Interface mutations in a nanobody designed against a bacterial DUF3224 protein

The starting design is a 112-residue nanobody that sits against several strands of a bacterial DUF3224 domain-containing protein and an adjoining proline-containing loop. All structures and binding outcomes described here are computed, and none has been measured.

Target sequence: MSEKIADFSLKHVGTTYTRNEEGQVVSYLNFEGEVSAYGGVYGTMKVVENFTEATATGGNCSWIGEALNADGTRLFGDGEGTWDQTPPDHNYKVKMEGEESNGRKTRSEGAIIFGEPARFEGTVYIRD

Starting nanobody: EVQLVESGGGLVQAGGSLRLSCVASGIDLEFDTLAWYRQPPGNERDWVATILFSDTQYADSVKGRFTVSRDNAKNTLYLQMNSLEPEDTATYYCWDYDDDIWGQGTLVTVSS

A model of the two together, with the target as the first chain:
Amino acid sequence: MSEKIADFSLKHVGTTYTRNEEGQVVSYLNFEGEVSAYGGVYGTMKVVENFTEATATGGNCSWIGEALNADGTRLFGDGEGTWDQTPPDHNYKVKMEGEESNGRKTRSEGAIIFGEPARFEGTVYIRD
Amino acid sequence: EVQLVESGGGLVQAGGSLRLSCVASGIDLEFDTLAWYRQPPGNERDWVATILFSDTQYADSVKGRFTVSRDNAKNTLYLQMNSLEPEDTATYYCWDYDDDIWGQGTLVTVSS
Repeated sequence: MSEKIADFSLKHVGTTYTRNEEGQVVSYLNFEGEVSAYGGVYGTMKVVENFTEATATGGNCSWIGEALNADGTRLFGDGEGTWDQTPPDHNYKVKMEGEESNGRKTRSEGAIIFGEPARFEGTVYIRD
Repeated sequence: EVQLVESGGGLVQAGGSLRLSCVASGIDLEFDTLAWYRQPPGNERDWVATILFSDTQYADSVKGRFTVSRDNAKNTLYLQMNSLEPEDTATYYCWDYDDDIWGQGTLVTVSS
């Protein structure tokens, strides 16, 4: 199957909320952490939801982030995926497909686990 | 074929301990929401515990006595049951929420 690149456990460090021209809530969830094979990782997950449907249990999401390698090199990564609420209450399963700035394609699976702080835990794989 | 197989049940005296295992084949458990349920004789299945990554949750009736855990290398879900009471007598089932797959169950009988 796919080759694993790394396991990750990123700390939520803040969320910015805006409303777009359609009146939807746009959430930018920021995460950071040390990830083997990448170094220091910083990234933002974007979620767009209808204001009047505050109890949505799933939707689309996107990611844009950066890895700061110990050797001084940098790597961007982005991706698109889905989120789905899972028992119990405020845990959210996340599945993403993405691409790194060096052209490497990735796939990841994980979950955002509610907590203080919340954490985004998961695994990233090479994608063919 | 995807299967979940429980084991580790048996007869134990009140105050005793058991560890149940649930071994998966055909799927990886690592990313799934997994749970233990139990069905006392003549009753419906009751939720016992849920695990997803680092998050664990328990029914009030078992908090402090039961611990759910997972060994990803063995693709196995565990339930450690301590300070067992006769009211814990039930068939215990593991459940994979993501695939909606149940095991066949393992019977735990707690004698007074």

Residues are numbered sequentially along each chain, not by an antibody scheme. In CDR1, F31 rests on target E109, T123 and Y125 and makes a backbone hydrogen bond to target K93. In CDR2, L52 and F53 cover the strands around target A111 and I113, while S54 and D55 hydrogen-bond to target E121 and N91, respectively. Binder T33, T50, Q57 and Y97 meet the target loop from T86 to P88, and D98 in CDR3 forms a salt bridge with target K93. This design is the initial reference, and any candidate that outranks the reference replaces it.

The first candidate, F31Y/F53I, ranks far worse. It adds a hydroxyl to the ring lying on target E109, T123 and Y125, and puts a shorter, branched side chain in place of the ring covering target G110, A111 and G122. Glycines leave a flat surface that suits an aromatic ring, so poorer packing is plausible. No reliable binding pose is obtained, however, and either mutation could be responsible.

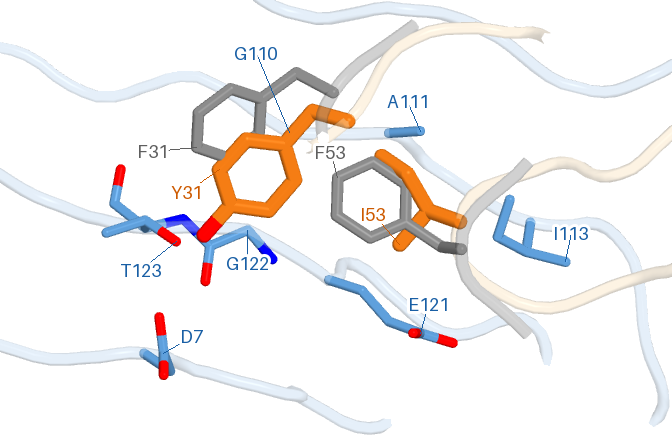
F53I and F31Y overlaid on the reference pose, with old side chains in gray, new ones in orange and target residues, including G110, A111, G122 and T123, in blue. Only one of the repeated predictions is pictured each time, with dashes for its possible hydrogen bonds; the text counts only contacts that most of the models share.

S54A/Y97E also ranks far worse than the reference. Alanine lacks the hydroxyl that serine offers target E121, and glutamate puts a charge where an aromatic ring lay against target P87. The candidate cannot be placed with confidence, so the cost of these changes is inferred from the old contacts.

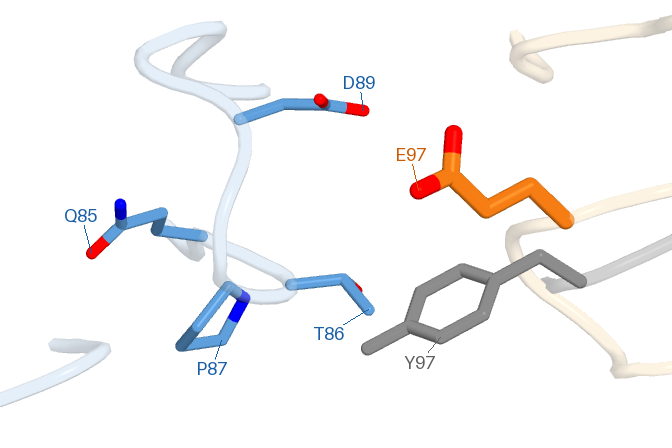
Y97E beside target Q85, T86, P87 and D89.

With E30R/F53P, the ranking is far worse. Arginine might relieve the repulsion between binder E30 and target D7, but proline removes the ring from the target strands and constrains the CDR2 backbone. The pose is uncertain, and any benefit from the charge reversal remains hidden.

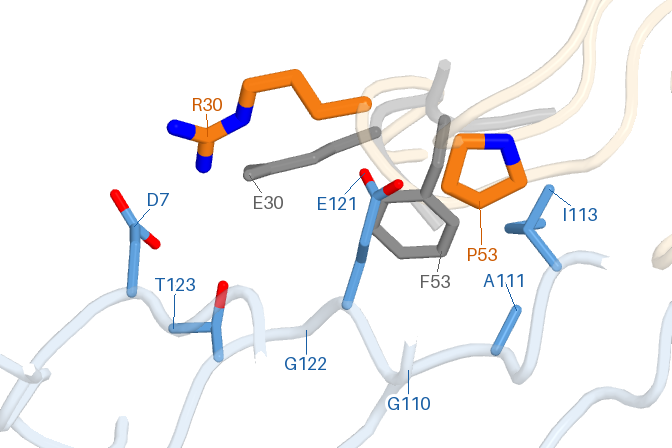
F53P and E30R overlaid on the reference pose, near target D7, G110, A111 and G122.

D32Q/Y97F ranks about the same and is not carried forward. Binder residue 32 only grazes target K93, whether as aspartate or glutamine. F97 keeps the contact with target P87 and also reaches T86, suggesting that the ring matters more here than the tyrosine hydroxyl.

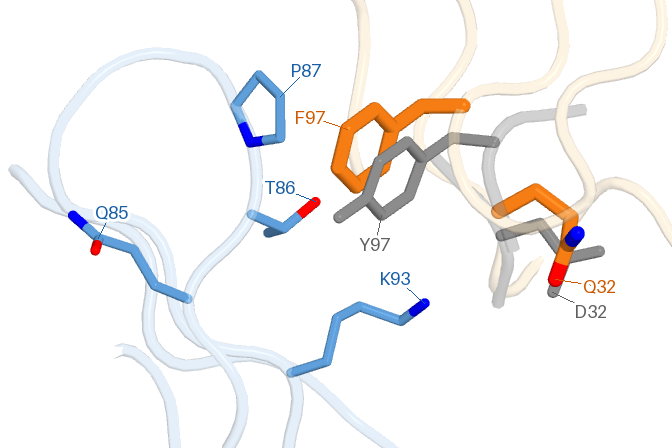
Y97F and D32Q with target Q85, T86, P87 and K93.

The candidate T50I/S54N ranks worse. In the reference, T50 lies against target P88 and S54 hydrogen-bonds to target E121. Both replacements are larger and may fit these places less well, although there is no dependable pose to confirm this.

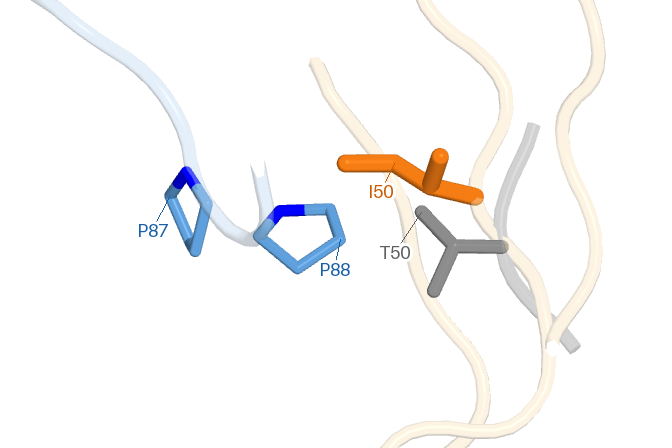
T50I next to target P87 and P88.

F31Q/Q57V ranks far below the reference. A flexible polar side chain replaces the ring on target T123 and Y125, and a short branched one replaces the glutamine reaching target P88. Packing could be lost at both sites, but the placement of the nanobody is unresolved.

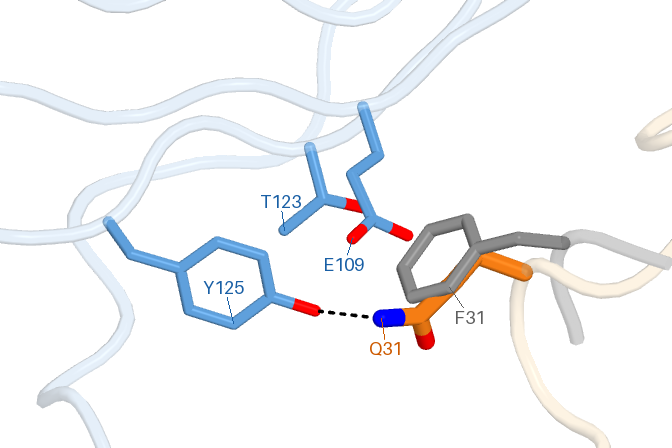
F31Q facing target E109, T123 and Y125.

Q57K/Y97W ranks better and becomes the reference. K57 preserves the contact with target P88 and adds a salt bridge to D89 and a hydrogen bond to N91. Lysine suits this loop because its hydrocarbon stem can lie along a proline while its charged tip reaches an acid. The larger ring of W97 extends from target P87 onto Q85 and T86. Elsewhere, binder T33 and framework W47 settle against the loop, S54 gains a hydrogen bond to target R119, and E30 is no longer close to target D7. Either mutation, or both, may supply the gain.

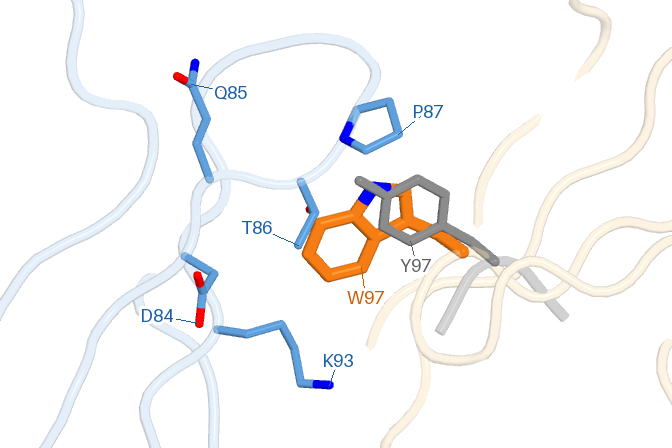
Y97W among target D84, Q85, T86, P87 and K93.

Against this new reference, S54A/D98K ranks far worse. The serine hydroxyl directed at target R119 and E121 is removed, and the aspartate paired with target K93 becomes a positive charge. Turning a salt bridge into repulsion is a likely penalty, but the pose is unreliable and the two effects cannot be separated.

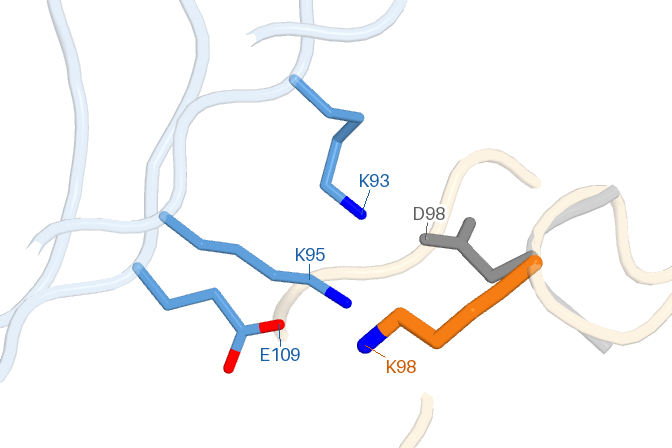
D98K overlaid on the reference pose, near target K93, K95 and E109.

F31T/S54V likewise ranks far worse. Threonine offers much less surface than phenylalanine to target E109, T123 and Y125, and valine has no side-chain group to hydrogen-bond with target R119 or E121. With no convincing pose, both explanations are tentative.

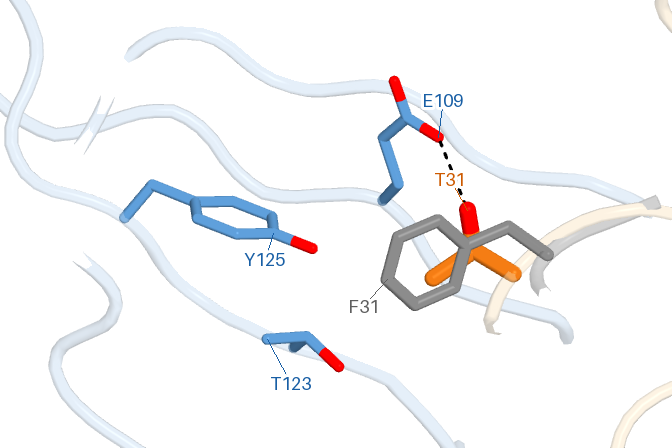
F31T beside target E109, T123 and Y125.

Combining F31I/W97H gives a far worse ranking. Isoleucine branches close to the backbone and may not reach target Y125 as the phenyl ring does, while histidine is smaller and more polar than the tryptophan spanning target Q85 to P87. The new contacts cannot be assigned with confidence.

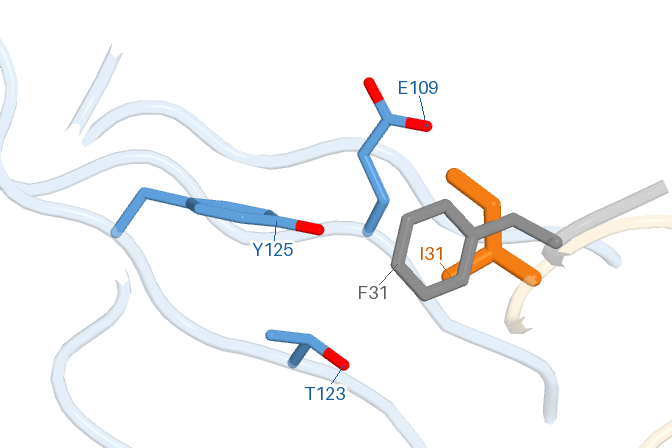
F31I with target E109, T123 and Y125.

F31L/T33V/L52I ranks far better, and all three mutations are carried forward. L31 retains the backbone hydrogen bond to target K93 and the packing on E109 and Y125, but leaves T123. V33 still touches target T86, now without a hydrogen bond. I52 stays on target N91 and A111 and exchanges K93 for I113, while binder F53 and W97 pick up contact with that lysine.

Some changes look unfavorable: binder S54 and D55 lose their hydrogen bonds to target R119 and N91, and binder D32 approaches the like-charged target E109. A closer fit of the aliphatic side chains may outweigh these costs, but the contacts do not explain the size of the gain. The result does show that position 31 need not be aromatic.

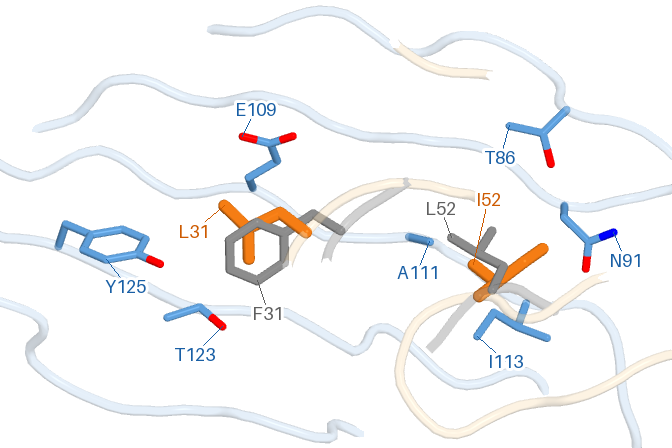
F31L and L52I with target residues including N91, E109, A111, I113 and Y125.

L29I/D55S ranks better and takes over as the reference. Binder residue 29 has no persistent target contact in either form, and residue 55 lies on target I113 in both. Serine may help by removing a negative charge near target I113 and E121, or isoleucine may help shape CDR1. Binder F53 loses its contact with target K93, and no new interaction accounts for the improvement.

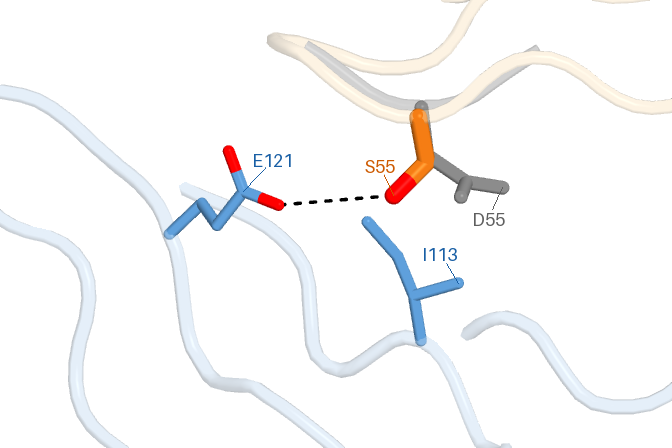
D55S next to target I113 and E121.

For F53M/K57A, the ranking is worse. Methionine covers much of the same patch as phenylalanine, gaining target I113 and losing G122. Alanine still touches target P88 but gives up the salt bridge to D89 and the hydrogen bond to N91. Those polar losses are the most visible explanation, although removal of the flat ring may contribute.

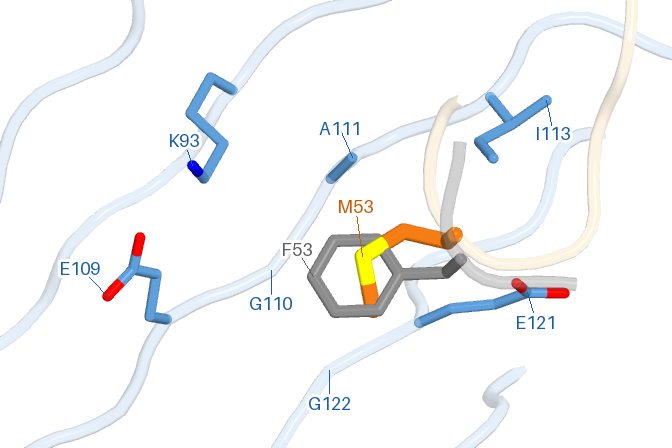
F53M over target G110, A111, I113, E121 and G122.

The candidate L31Y/F53I/W97D ranks far worse. It enlarges the side chain on target E109 and Y125, takes the ring off target G110 and G122, and substitutes a small acid for the tryptophan contacting target D84, T86, P87 and K93. No trustworthy pose emerges. Tyrosine 31 and isoleucine 53 already fare badly together in the first candidate, so the drop cannot be assigned to W97D alone.

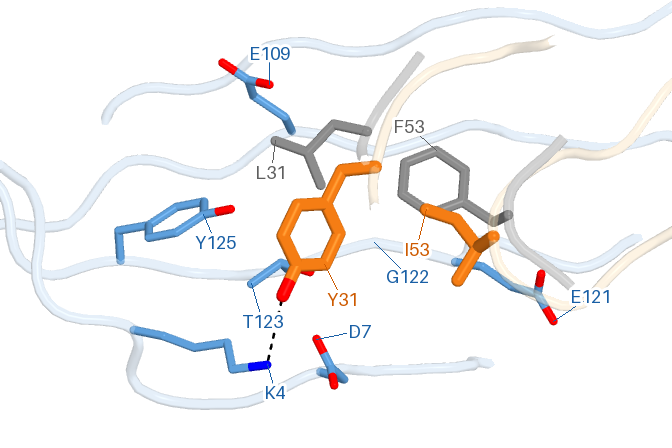
L31Y and F53I with target residues including E109, E121, G122, T123 and Y125.

D32F/T50S/S55F ranks far worse than the reference. F32 makes no lasting contact, and the like-charge approaches of binder D32 and D98 to target E109 both disappear. F55 extends from target I113 to R119 and E121, and binder F53 regains target K93. S50, however, only brushes the target P88 on which threonine rested. Looser loop packing or awkward bulk at position 55 may outweigh the apparent gains.

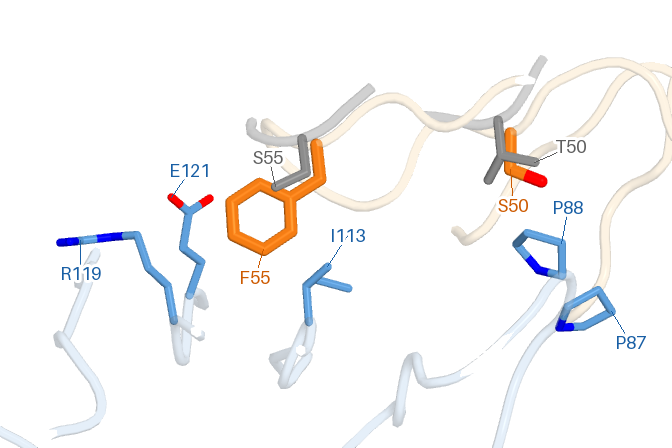
S55F and T50S with target P87, P88, I113, R119 and E121.

V33Y/S55H also falls far in rank. Y33 keeps target T86 and adds packing on P87 and a hydrogen bond to its backbone, while H55 stays on target I113. Binder I52 gains target A111, and D32 is no longer near target E109. Yet binder L31 loses target Y125 and T50 loses target P88, suggesting that the larger side chains shift the nanobody away from its earlier fit.

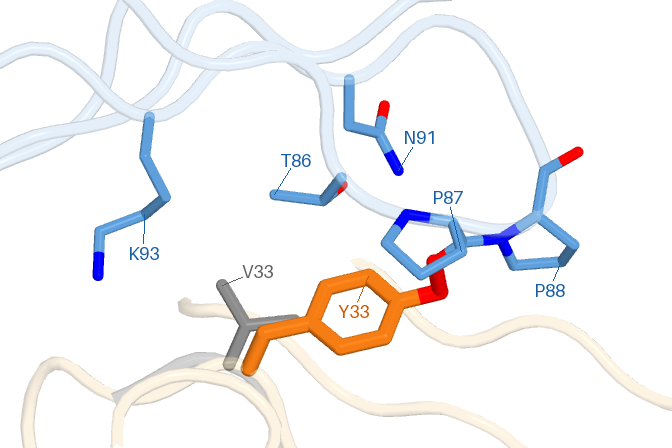
V33Y among target T86, P87, P88, N91 and K93.

T50M/F53Y ranks worse. M50 reaches target P87 as well as P88, and Y53 adds target K93 to the patch covered by phenylalanine. The contacts alone do not explain the decline; restraining a flexible methionine or partly burying a hydroxyl could carry a cost.

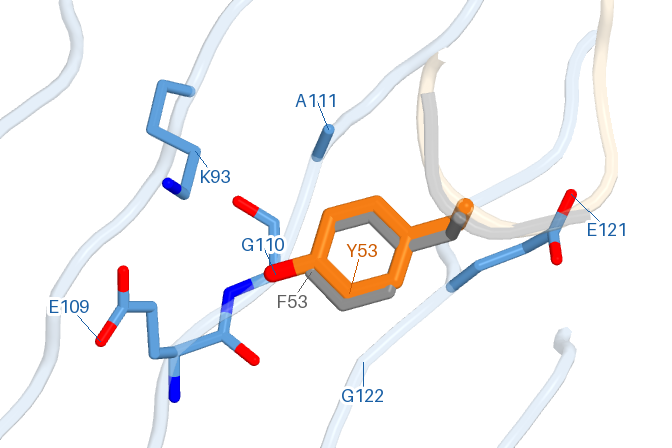
F53Y over target K93, E109, G110, A111, E121 and G122.

The best design overall carries L29I/F31L/T33V/L52I/D55S/Q57K/Y97W. It ranks far better than the starting nanobody, and its interface is predicted with confidence.

Final nanobody: EVQLVESGGGLVQAGGSLRLSCVASGIDIELDVLAWYRQPPGNERDWVATIIFSSTKYADSVKGRFTVSRDNAKNTLYLQMNSLEPEDTATYYCWDWDDDIWGQGTLVTVSS

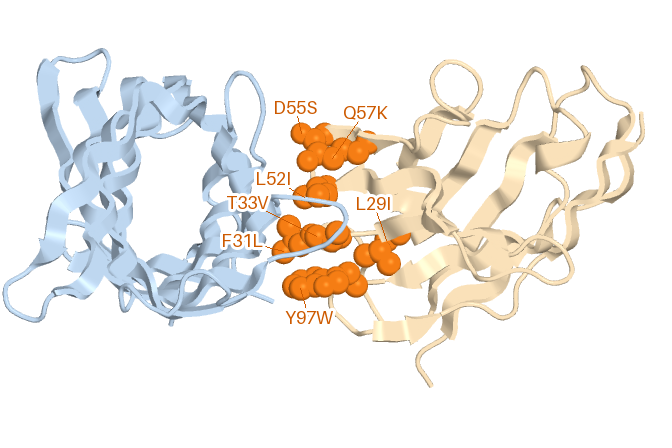
The whole final complex, with the target in pale blue, the binder in pale orange and the side chains that differ from the start as orange spheres.

On the target strands, the predictions favor closely fitted nonpolar side chains: binder L31 on target E109 and Y125, I52 on target N91 and I113, and the flat ring of F53 over target G110, A111 and G122. At the target loop, they favor a broad aromatic at binder position 97, with tryptophan in the best design, and compact V33 and T50 against target T86 and P88. Binder W47 and W95 also rest on the loop's prolines. The favored polar anchors are binder K57 with target D89 and N91, S54 with target E121, and D98 with target K93, along with a small neutral residue at binder position 55.

The predictions argue against replacing binder F53 or S54, reversing the charge at 98, or placing an acid at 97. They also disfavor bulky rings at 33 or 55, short side chains at 57, resizing T50, and polar or beta-branched residues at 31. Because every candidate combines mutations, these preferences are inferred from recurring patterns and, in some cases, a single combination. Extra contacts and relief of nearby like charges do not by themselves improve predicted binding, which appears to depend on fitting the strands and the loop together.